# Ranking antibody variants against a cyanobacterial nitrate reductase

The target is a protein annotated as nitrate reductase from Cyanophyceae, possibly a single domain of it. The binding site combines the loops and helical segments near its N-terminus with a set of β-strands further along the chain.

Target sequence: MSFSLGKQFQKASSEKTKQIKQWIYQALEIDDEISISLSQLQCTEPGCPPIETVINVMTNPVQQYKIHKSIAEIEYTDISLLKQNK

Starting antibody Fv: VH: QVQLVESGGGVVRPGRSLRLSCAASGFTFSYSAMNWVRQAPGKGLEWVAYISHNGSNKYYRDSVKGRFTISRDDSKNTLYLQMNSLRTEDTAVYYCARGPIVVNDDGGQIFLMDVWGLGTTVTVSS VL: DIVMTQSPLSLSVTPGEPASISCRSSQSLVDSDGYNLLDWYLQKPGHSPQLLIYLALVRFSGVPDRFSGSGSGTEYTLKISRVEAEDVGVYYCMQDFGDTITFGQGTKLEIK

Here is the predicted structure of the unmutated complex.
Amino acid sequence: MSFSLGKQFQKASSEKTKQIKQWIYQALEIDDEISISLSQLQCTEPGCPPIETVINVMTNPVQQYKIHKSIAEIEYTDISLLKQNK
Amino acid sequence: QVQLVESGGGVVRPGRSLRLSCAASGFTFSYSAMNWVRQAPGKGLEWVAYISHNGSNKYYRDSVKGRFTISRDDSKNTLYLQMNSLRTEDTAVYYCARGPIVVNDDGGQIFLMDVWGLGTTVTVSS
Amino acid sequence: DIVMTQSPLSLSVTPGEPASISCRSSQSLVDSDGYNLLDWYLQKPGHSPQLLIYLALVRFSGVPDRFSGSGSGTEYTLKISRVEAEDVGVYYCMQDFGDTITFGQGTKLEIK
């Protein structure tokens, strides 16, 4: 069993993470064998919202995308816009 | 600027107590889990304790369970480590480190320690 | 506890040459989602540690692209494509797969 801080949270957040990953696979046309990770980090730049979500597409090299929202706030439109902003 | 500053270290005899503090600034303290990590002189890094963003979950390395207590006071942006029954093997530099960000108990975080303090030295000797 | 074993424990490198540091875990660090729960940290002389790599592969913000991570399961590698003087220090791997967090012993990198 991994030491996972996410297991300390509600199951609903795990379902949202799965949904966002499915949106990423579809919108960015990513091979389903490629792993995708989501991490919440604190943004401290002036004018930046305090939370950002970092999306790592585990290709070689890793492709990274940022959305200035918490995981819970992400909607499909945020994902569809990633093609324009990376 | 994001900053963590430890204090409260010192020289004490075995069996005594110390309380370490870690002052946080430049970020929203209440959003982050926090950690203590120590380093004995000339040795490697050793994780000591973790506290969740809201203080409801605390984890300790086995060798300090029952002797050390991690806590936080979000009104003061301060992390604490109460160290009781100190032993010579507790001699180390103690760092506080910012852990993963949690907002409204959302999951999906990956564990990492992205900001570290400067450390405070604890020496336990007879 | 999961034991993390680094090799070599010390490395002396000519500037501009590559460096490679290995980290082996006593059990697999792959979680149910396929992530490798392995980080790399650097502690420069006289400084506190800094995060370099997380999830075995991902460079943290601000880390130069000459640093790369690889590996899966029980075996992981940190590579520096061209060592610079500022890369001197002690490198630690760390796992958060188990019930507790553990670090490797450290690998000291020096300039020859």

Residues are numbered sequentially along each chain, not by an antibody convention. All structures and binding effects here are computed and would need testing in the lab. Each step compares a variant with the parent, the best design up to that point.

## Step 1: Light-chain F97R

Light-chain F97R, in CDR-L3, is predicted to be neutral, and the starting design remains the parent. An aromatic ring gives way to a positive charge, but neither antibody is placed reliably on the target, so there are no contacts to compare.

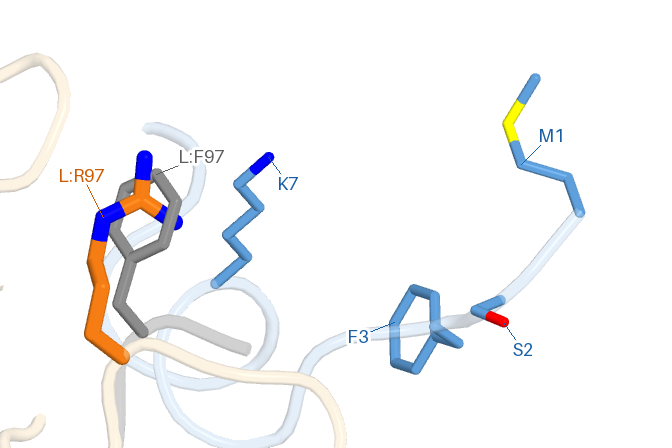
Light-chain F97R, with the old side chain in gray, the new one in orange, and target M1, S2, F3 and K7 in blue. The close-ups each come from a single predicted structure, whose polar contacts are dashed; the text goes by what most predictions agree on, which may be fewer bonds.

## Step 2: Light-chain V58Y

Light-chain V58Y, in CDR-L2, underperforms in silico and is dropped. Tyrosine may be too bulky for this position, though that is a guess while the binding geometry is uncertain for both designs.

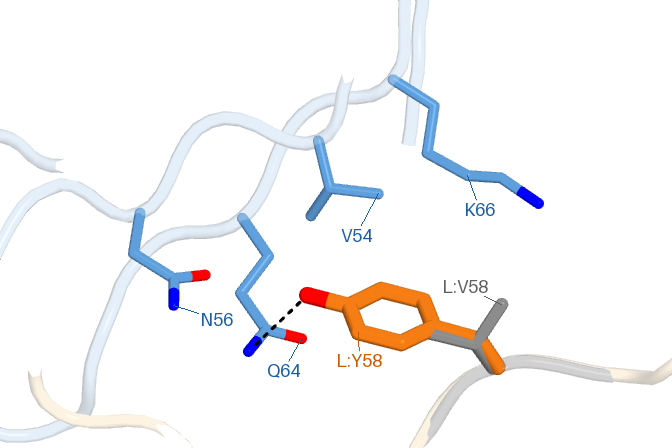
Light-chain V58Y near target V54, N56, Q64 and K66, with the old binder overlaid on the new pose.

## Step 3: Light-chain R59N

Light-chain R59N, also in CDR-L2, comes out level with the parent and is not kept. Trading a long, charged side chain for a short amide leaves the antibody's placement unresolved.

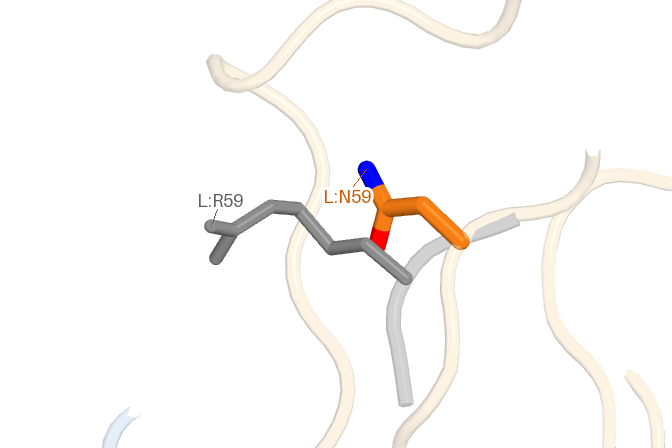
Light-chain R59N, with no target residue near enough to show.

## Step 4: Heavy-chain I101V and light-chain L37Y

Heavy-chain I101V in CDR-H3 and light-chain L37Y in CDR-L1 together give a predicted gain, and both carry forward. A well-defined complex now appears. Heavy-chain V101 forms a backbone-to-backbone hydrogen bond with target Q40 and rests against target Q40, L41 and Q42. Light-chain Y37 only grazes target G6 and Q10.

Valine keeps isoleucine's strand-friendly β-branching with one carbon fewer, which may let the loop sit closer to the target strand. This step alone cannot divide the credit between the substitutions.

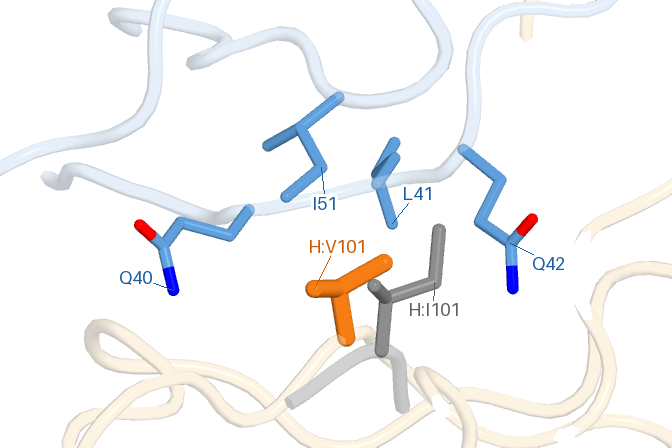
Heavy-chain I101V beside target Q40, L41, Q42 and I51.

## Step 5: Heavy-chain Y50S

Heavy-chain Y50S, in CDR-H2, is predicted to be deleterious, so tyrosine stays. In the parent its ring lies against target L5 and F9, whereas the serine variant has no dependable placement. Serine is probably too small and polar to cover these hydrophobic side chains.

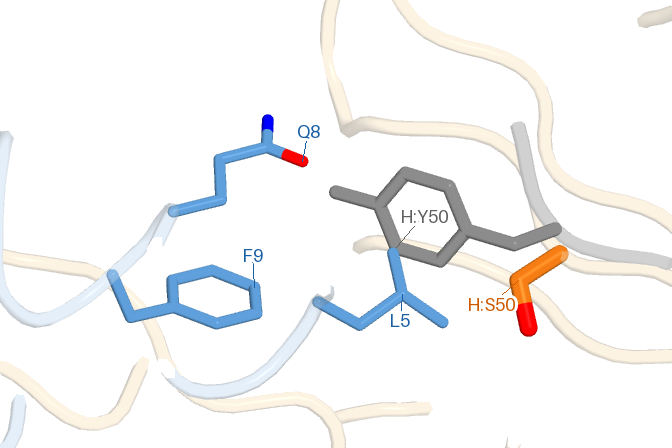
Heavy-chain Y50S overlaid on the parent's pose, with target L5, Q8 and F9.

## Step 6: Heavy-chain V101I and G108V

Heavy-chain V101I and G108V, both in CDR-H3, come out far behind in the prediction and are discarded. In the parent, heavy-chain V101 pairs with the backbone of target Q40, while heavy-chain G108 skims target F9, Q10, L38, S39 and I71. The variant no longer settles into a clear complex. Extra bulk at either position could be responsible.

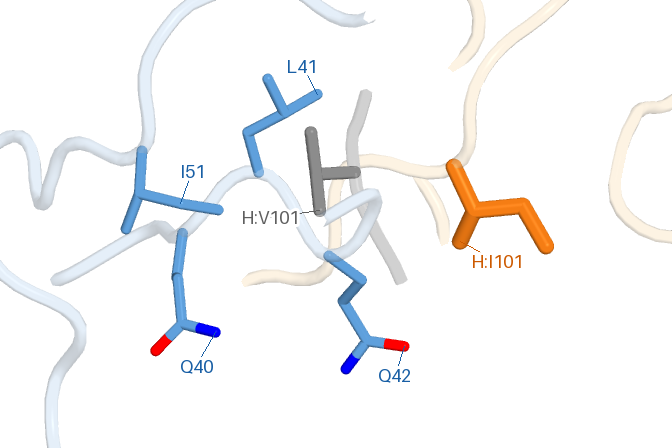
Heavy-chain V101I beside target Q40, L41, Q42 and I51.

## Step 7: Heavy-chain V103D

Heavy-chain V103D, in CDR-H3, outperforms the parent in silico and is adopted. Valine only brushes target Q40 and I51, while aspartate sits against Q40, a polar neighbor that may suit it better.

The antibody also shifts. Heavy-chain D105 gains a backbone hydrogen bond to target S14 as heavy-chain D106 loses its bond there, and light-chain D99 reaches target S4. Heavy-chain Y59 and P100 lose contact with target F3 and F9, respectively. The benefit may therefore reflect the wider rearrangement.

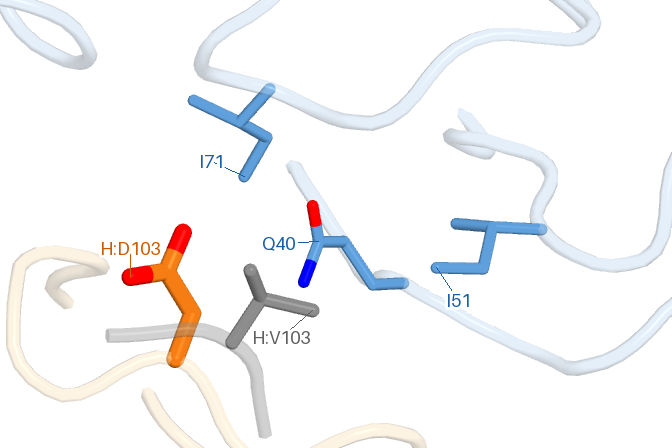
Heavy-chain V103D with target Q40, I51 and I71.

## Step 8: Light-chain Y35N

Light-chain Y35N, in CDR-L1, brings a large predicted gain and joins the parent. Tyrosine lies across target S35, I36 and S37, hydrogen-bonding to target K21 and the I36 backbone. Asparagine keeps the I36 bond and adds one to target S35, giving up the rest.

A short amide may satisfy this strand's polar groups while letting nearby loops settle. Consistent with that, heavy-chain I110 now meets target S39 and light-chain L57 moves from target V62 to M58, although heavy-chain D105 lets go of target S14.

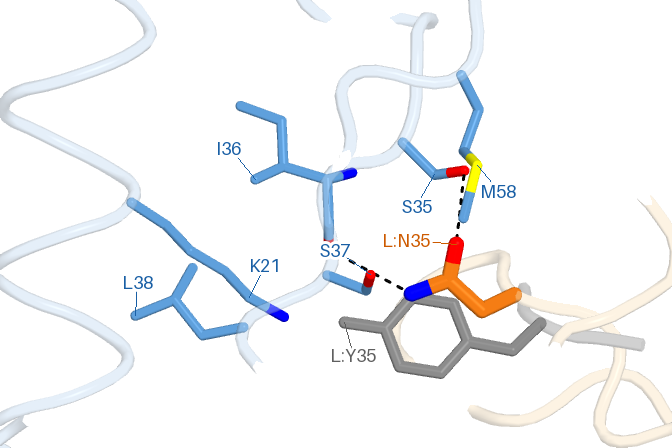
Light-chain Y35N among target K21, S35, I36, S37, L38 and M58.

## Step 9: Heavy-chain G108L

Heavy-chain G108L is inferior by the score, and glycine is retained. Glycine's marginal contact with target K11 and L38 becomes an equally faint leucine contact with target F9, while heavy-chain F111 loses its packing against F9. The loop may need glycine's small size or flexibility, which would also fit step 6.

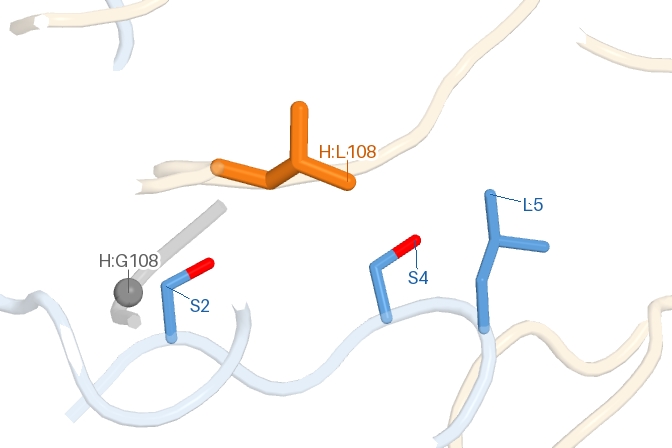
Heavy-chain G108L with target S2, S4 and L5, the old binder superimposed on the new pose.

## Step 10: Light-chain D31Q and G34Y

Light-chain D31Q and G34Y, both in CDR-L1, leave the prediction essentially unchanged, and neither is kept. Aspartate just reaches target Q10, whereas glutamine leans on target K11. Light-chain position 34 stays at the fringe of target S35 with either residue.

Target K11 also picks up contacts from heavy-chain Q109 and F111 and light-chain D96, but heavy-chain Y59 comes off target L5. New contacts need not add up to a better design.

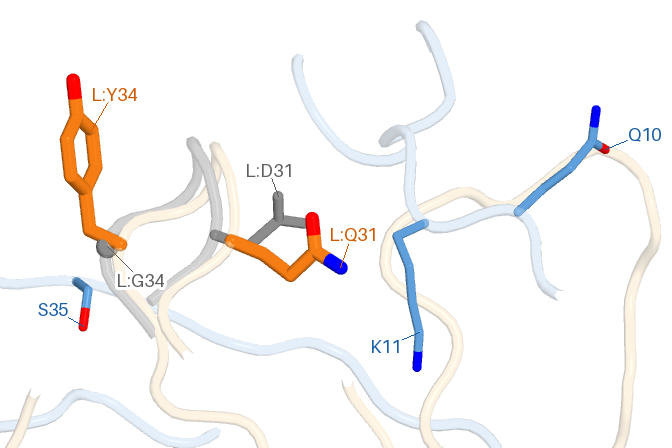
Light-chain D31Q and G34Y with target Q10, K11 and S35.

## Step 11: Heavy-chain D106L and G108W

Heavy-chain D106L and G108W produce a predicted loss, leaving the parent as it is. Both original CDR-H3 residues touch the target only lightly. Leucine makes backbone hydrogen bonds to target S14 and T17 and nestles against target I71 and A72, while tryptophan covers target F9 and Q10.

These contacts do not explain the result. Every variant replacing heavy-chain G108 has fallen behind, but removing the aspartate could also matter.

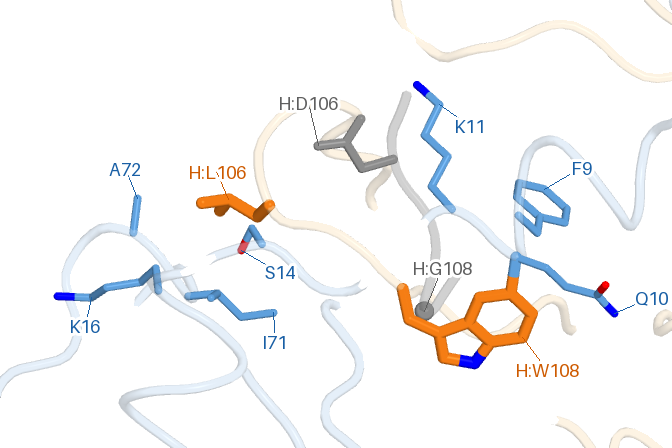
Heavy-chain D106L and G108W near target F9, Q10, S14, I71 and A72, with the old binder overlaid on the new pose.

## Step 12: Heavy-chain V102D and light-chain D99S

Heavy-chain V102D in CDR-H3 and light-chain D99S in CDR-L3 come out ahead in the prediction, giving a new parent. Heavy-chain position 102 grazes target Q40 before and after. At light-chain position 99, a faint contact with target K7 gives way to packing against target S4 and F9 and a backbone-to-backbone hydrogen bond with target L5.

Light-chain D31 also gains a salt bridge to target K7, and heavy-chain Y59 bonds to the backbone of target S2. A small, uncharged serine may help the backbones approach, but neither substitution is tested alone.

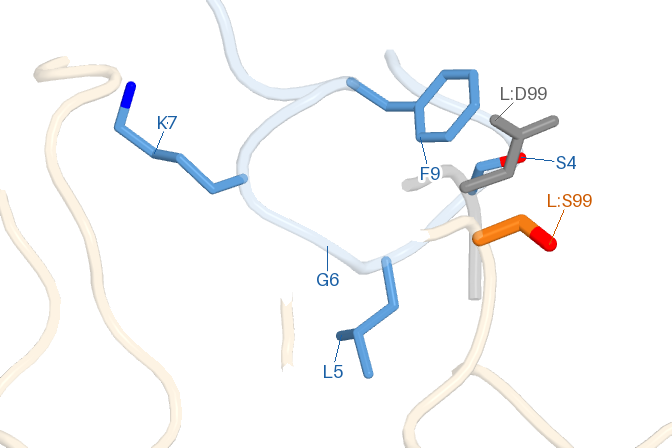
Light-chain D99S alongside target S4, L5, G6, K7 and F9.

## Step 13: Light-chain Y37L

Light-chain Y37L is predicted to be strongly deleterious and is rejected. Tyrosine rests against target K7, whereas leucine meets target Q10 in a shifted complex. Heavy-chain F111 loses target L5 and G6, and heavy-chain Y59 loses its bond to target S2. New contacts with target Q42 and K21 apparently do not compensate.

This reversal isolates one substitution from step 4 and shows that tyrosine matters in the current parent. Its broad ring may support the lysine's long side chain and help position the target's N-terminal segment.

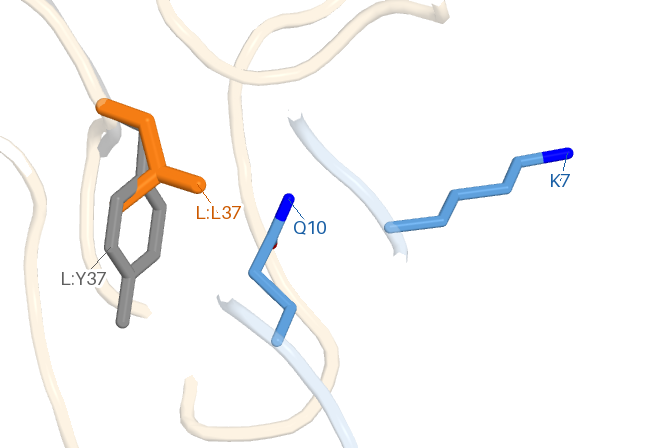
Light-chain Y37L with target K7 and Q10.

## Step 14: Heavy-chain R98F and G107S

Heavy-chain R98F and G107S, in CDR-H3, underperform in silico by a wide margin and are set aside. Arginine brushes target Q42 and T44, while phenylalanine makes no consistent contact. Glycine skims target K7 and Q10 through S13, while serine lies loosely near target F9, Q40 and I71.

The antibody moves, gaining backbone bonds through CDR-L3 but losing hydrogen bonds from heavy-chain S32 to target Q42 and from heavy-chain Y59 to target S2. Either original residue may help shape CDR-H3.

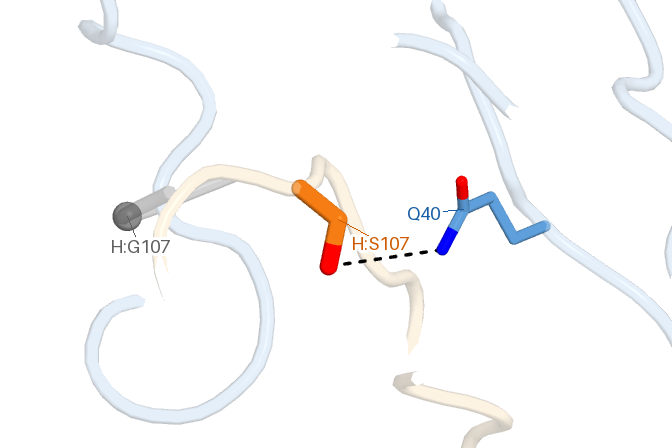
Heavy-chain G107S with target Q40, the old binder superimposed on the new pose.

## Step 15: Light-chain R59Q

Light-chain R59Q is neutral in the prediction and is not carried forward. Both side chains only just reach target Q64. A new hydrogen bond from light-chain S61 to target K66 may offset the loss of the one from heavy-chain Y59 to target S2. As in step 3, this position tolerates an amide.

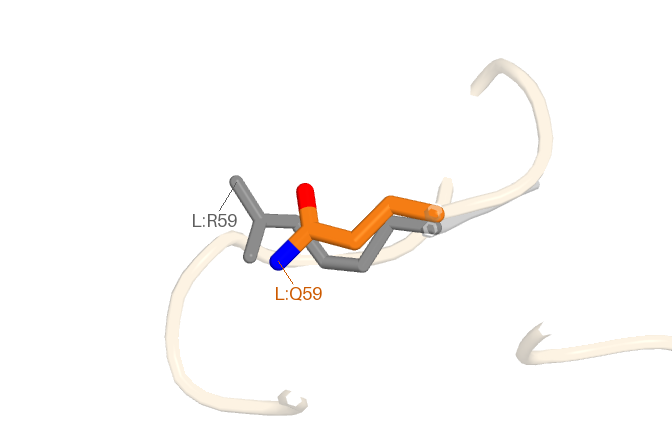
Light-chain R59Q, with no target residue close enough to draw.

## The top-ranked design

The step 12 variant is the best of the series, far superior to the start by the score and with a confidently predicted interface. It carries heavy-chain I101V, V102D and V103D, and light-chain Y35N, L37Y and D99S.

Final sequence: VH: QVQLVESGGGVVRPGRSLRLSCAASGFTFSYSAMNWVRQAPGKGLEWVAYISHNGSNKYYRDSVKGRFTISRDDSKNTLYLQMNSLRTEDTAVYYCARGPVDDNDDGGQIFLMDVWGLGTTVTVSS VL: DIVMTQSPLSLSVTPGEPASISCRSSQSLVDSDGNNYLDWYLQKPGHSPQLLIYLALVRFSGVPDRFSGSGSGTEYTLKISRVEAEDVGVYYCMQDFGSTITFGQGTKLEIK

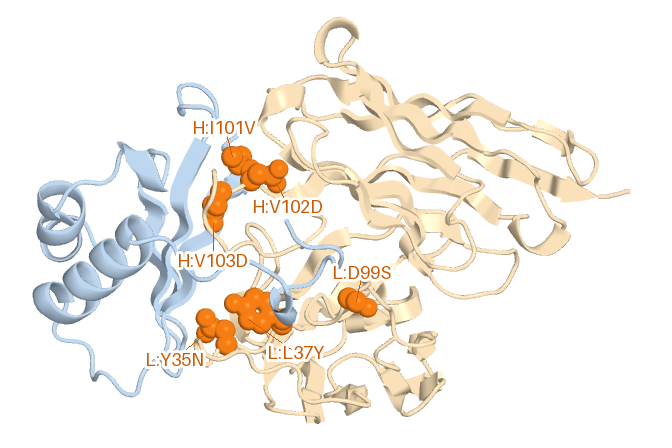
The final complex, with the target in pale blue, the binder in pale orange, and side chains that differ from the start as orange spheres.

## What this target wants from a binder

At the target's N-terminus, the predictions favor backbone pairing with hydrophobic cover. Light-chain residues 96 to 99, ending in a small serine, hydrogen-bond to the backbone of target L5 through Q8. Aromatic heavy-chain W47, Y50, Y59 and F111 surround target L5, while target K7 meets the ring of light-chain Y37 and the acidic light-chain D31 and D33.

Along the strands, they favor compact residues: heavy-chain V101 paired with target Q40, aspartate at heavy-chain position 103, and light-chain N35 bonding to target S35 and I36. Aliphatic light-chain L55, L57 and V58 cover target M58.

They disfavor losing the ring of heavy-chain Y50 or light-chain Y37, enlarging heavy-chain G108, placing tyrosine at light-chain position 58, and combining heavy-chain R98F with G107S. Across these modelled variants, preserving the fit of the loops appears to matter more than adding bulk.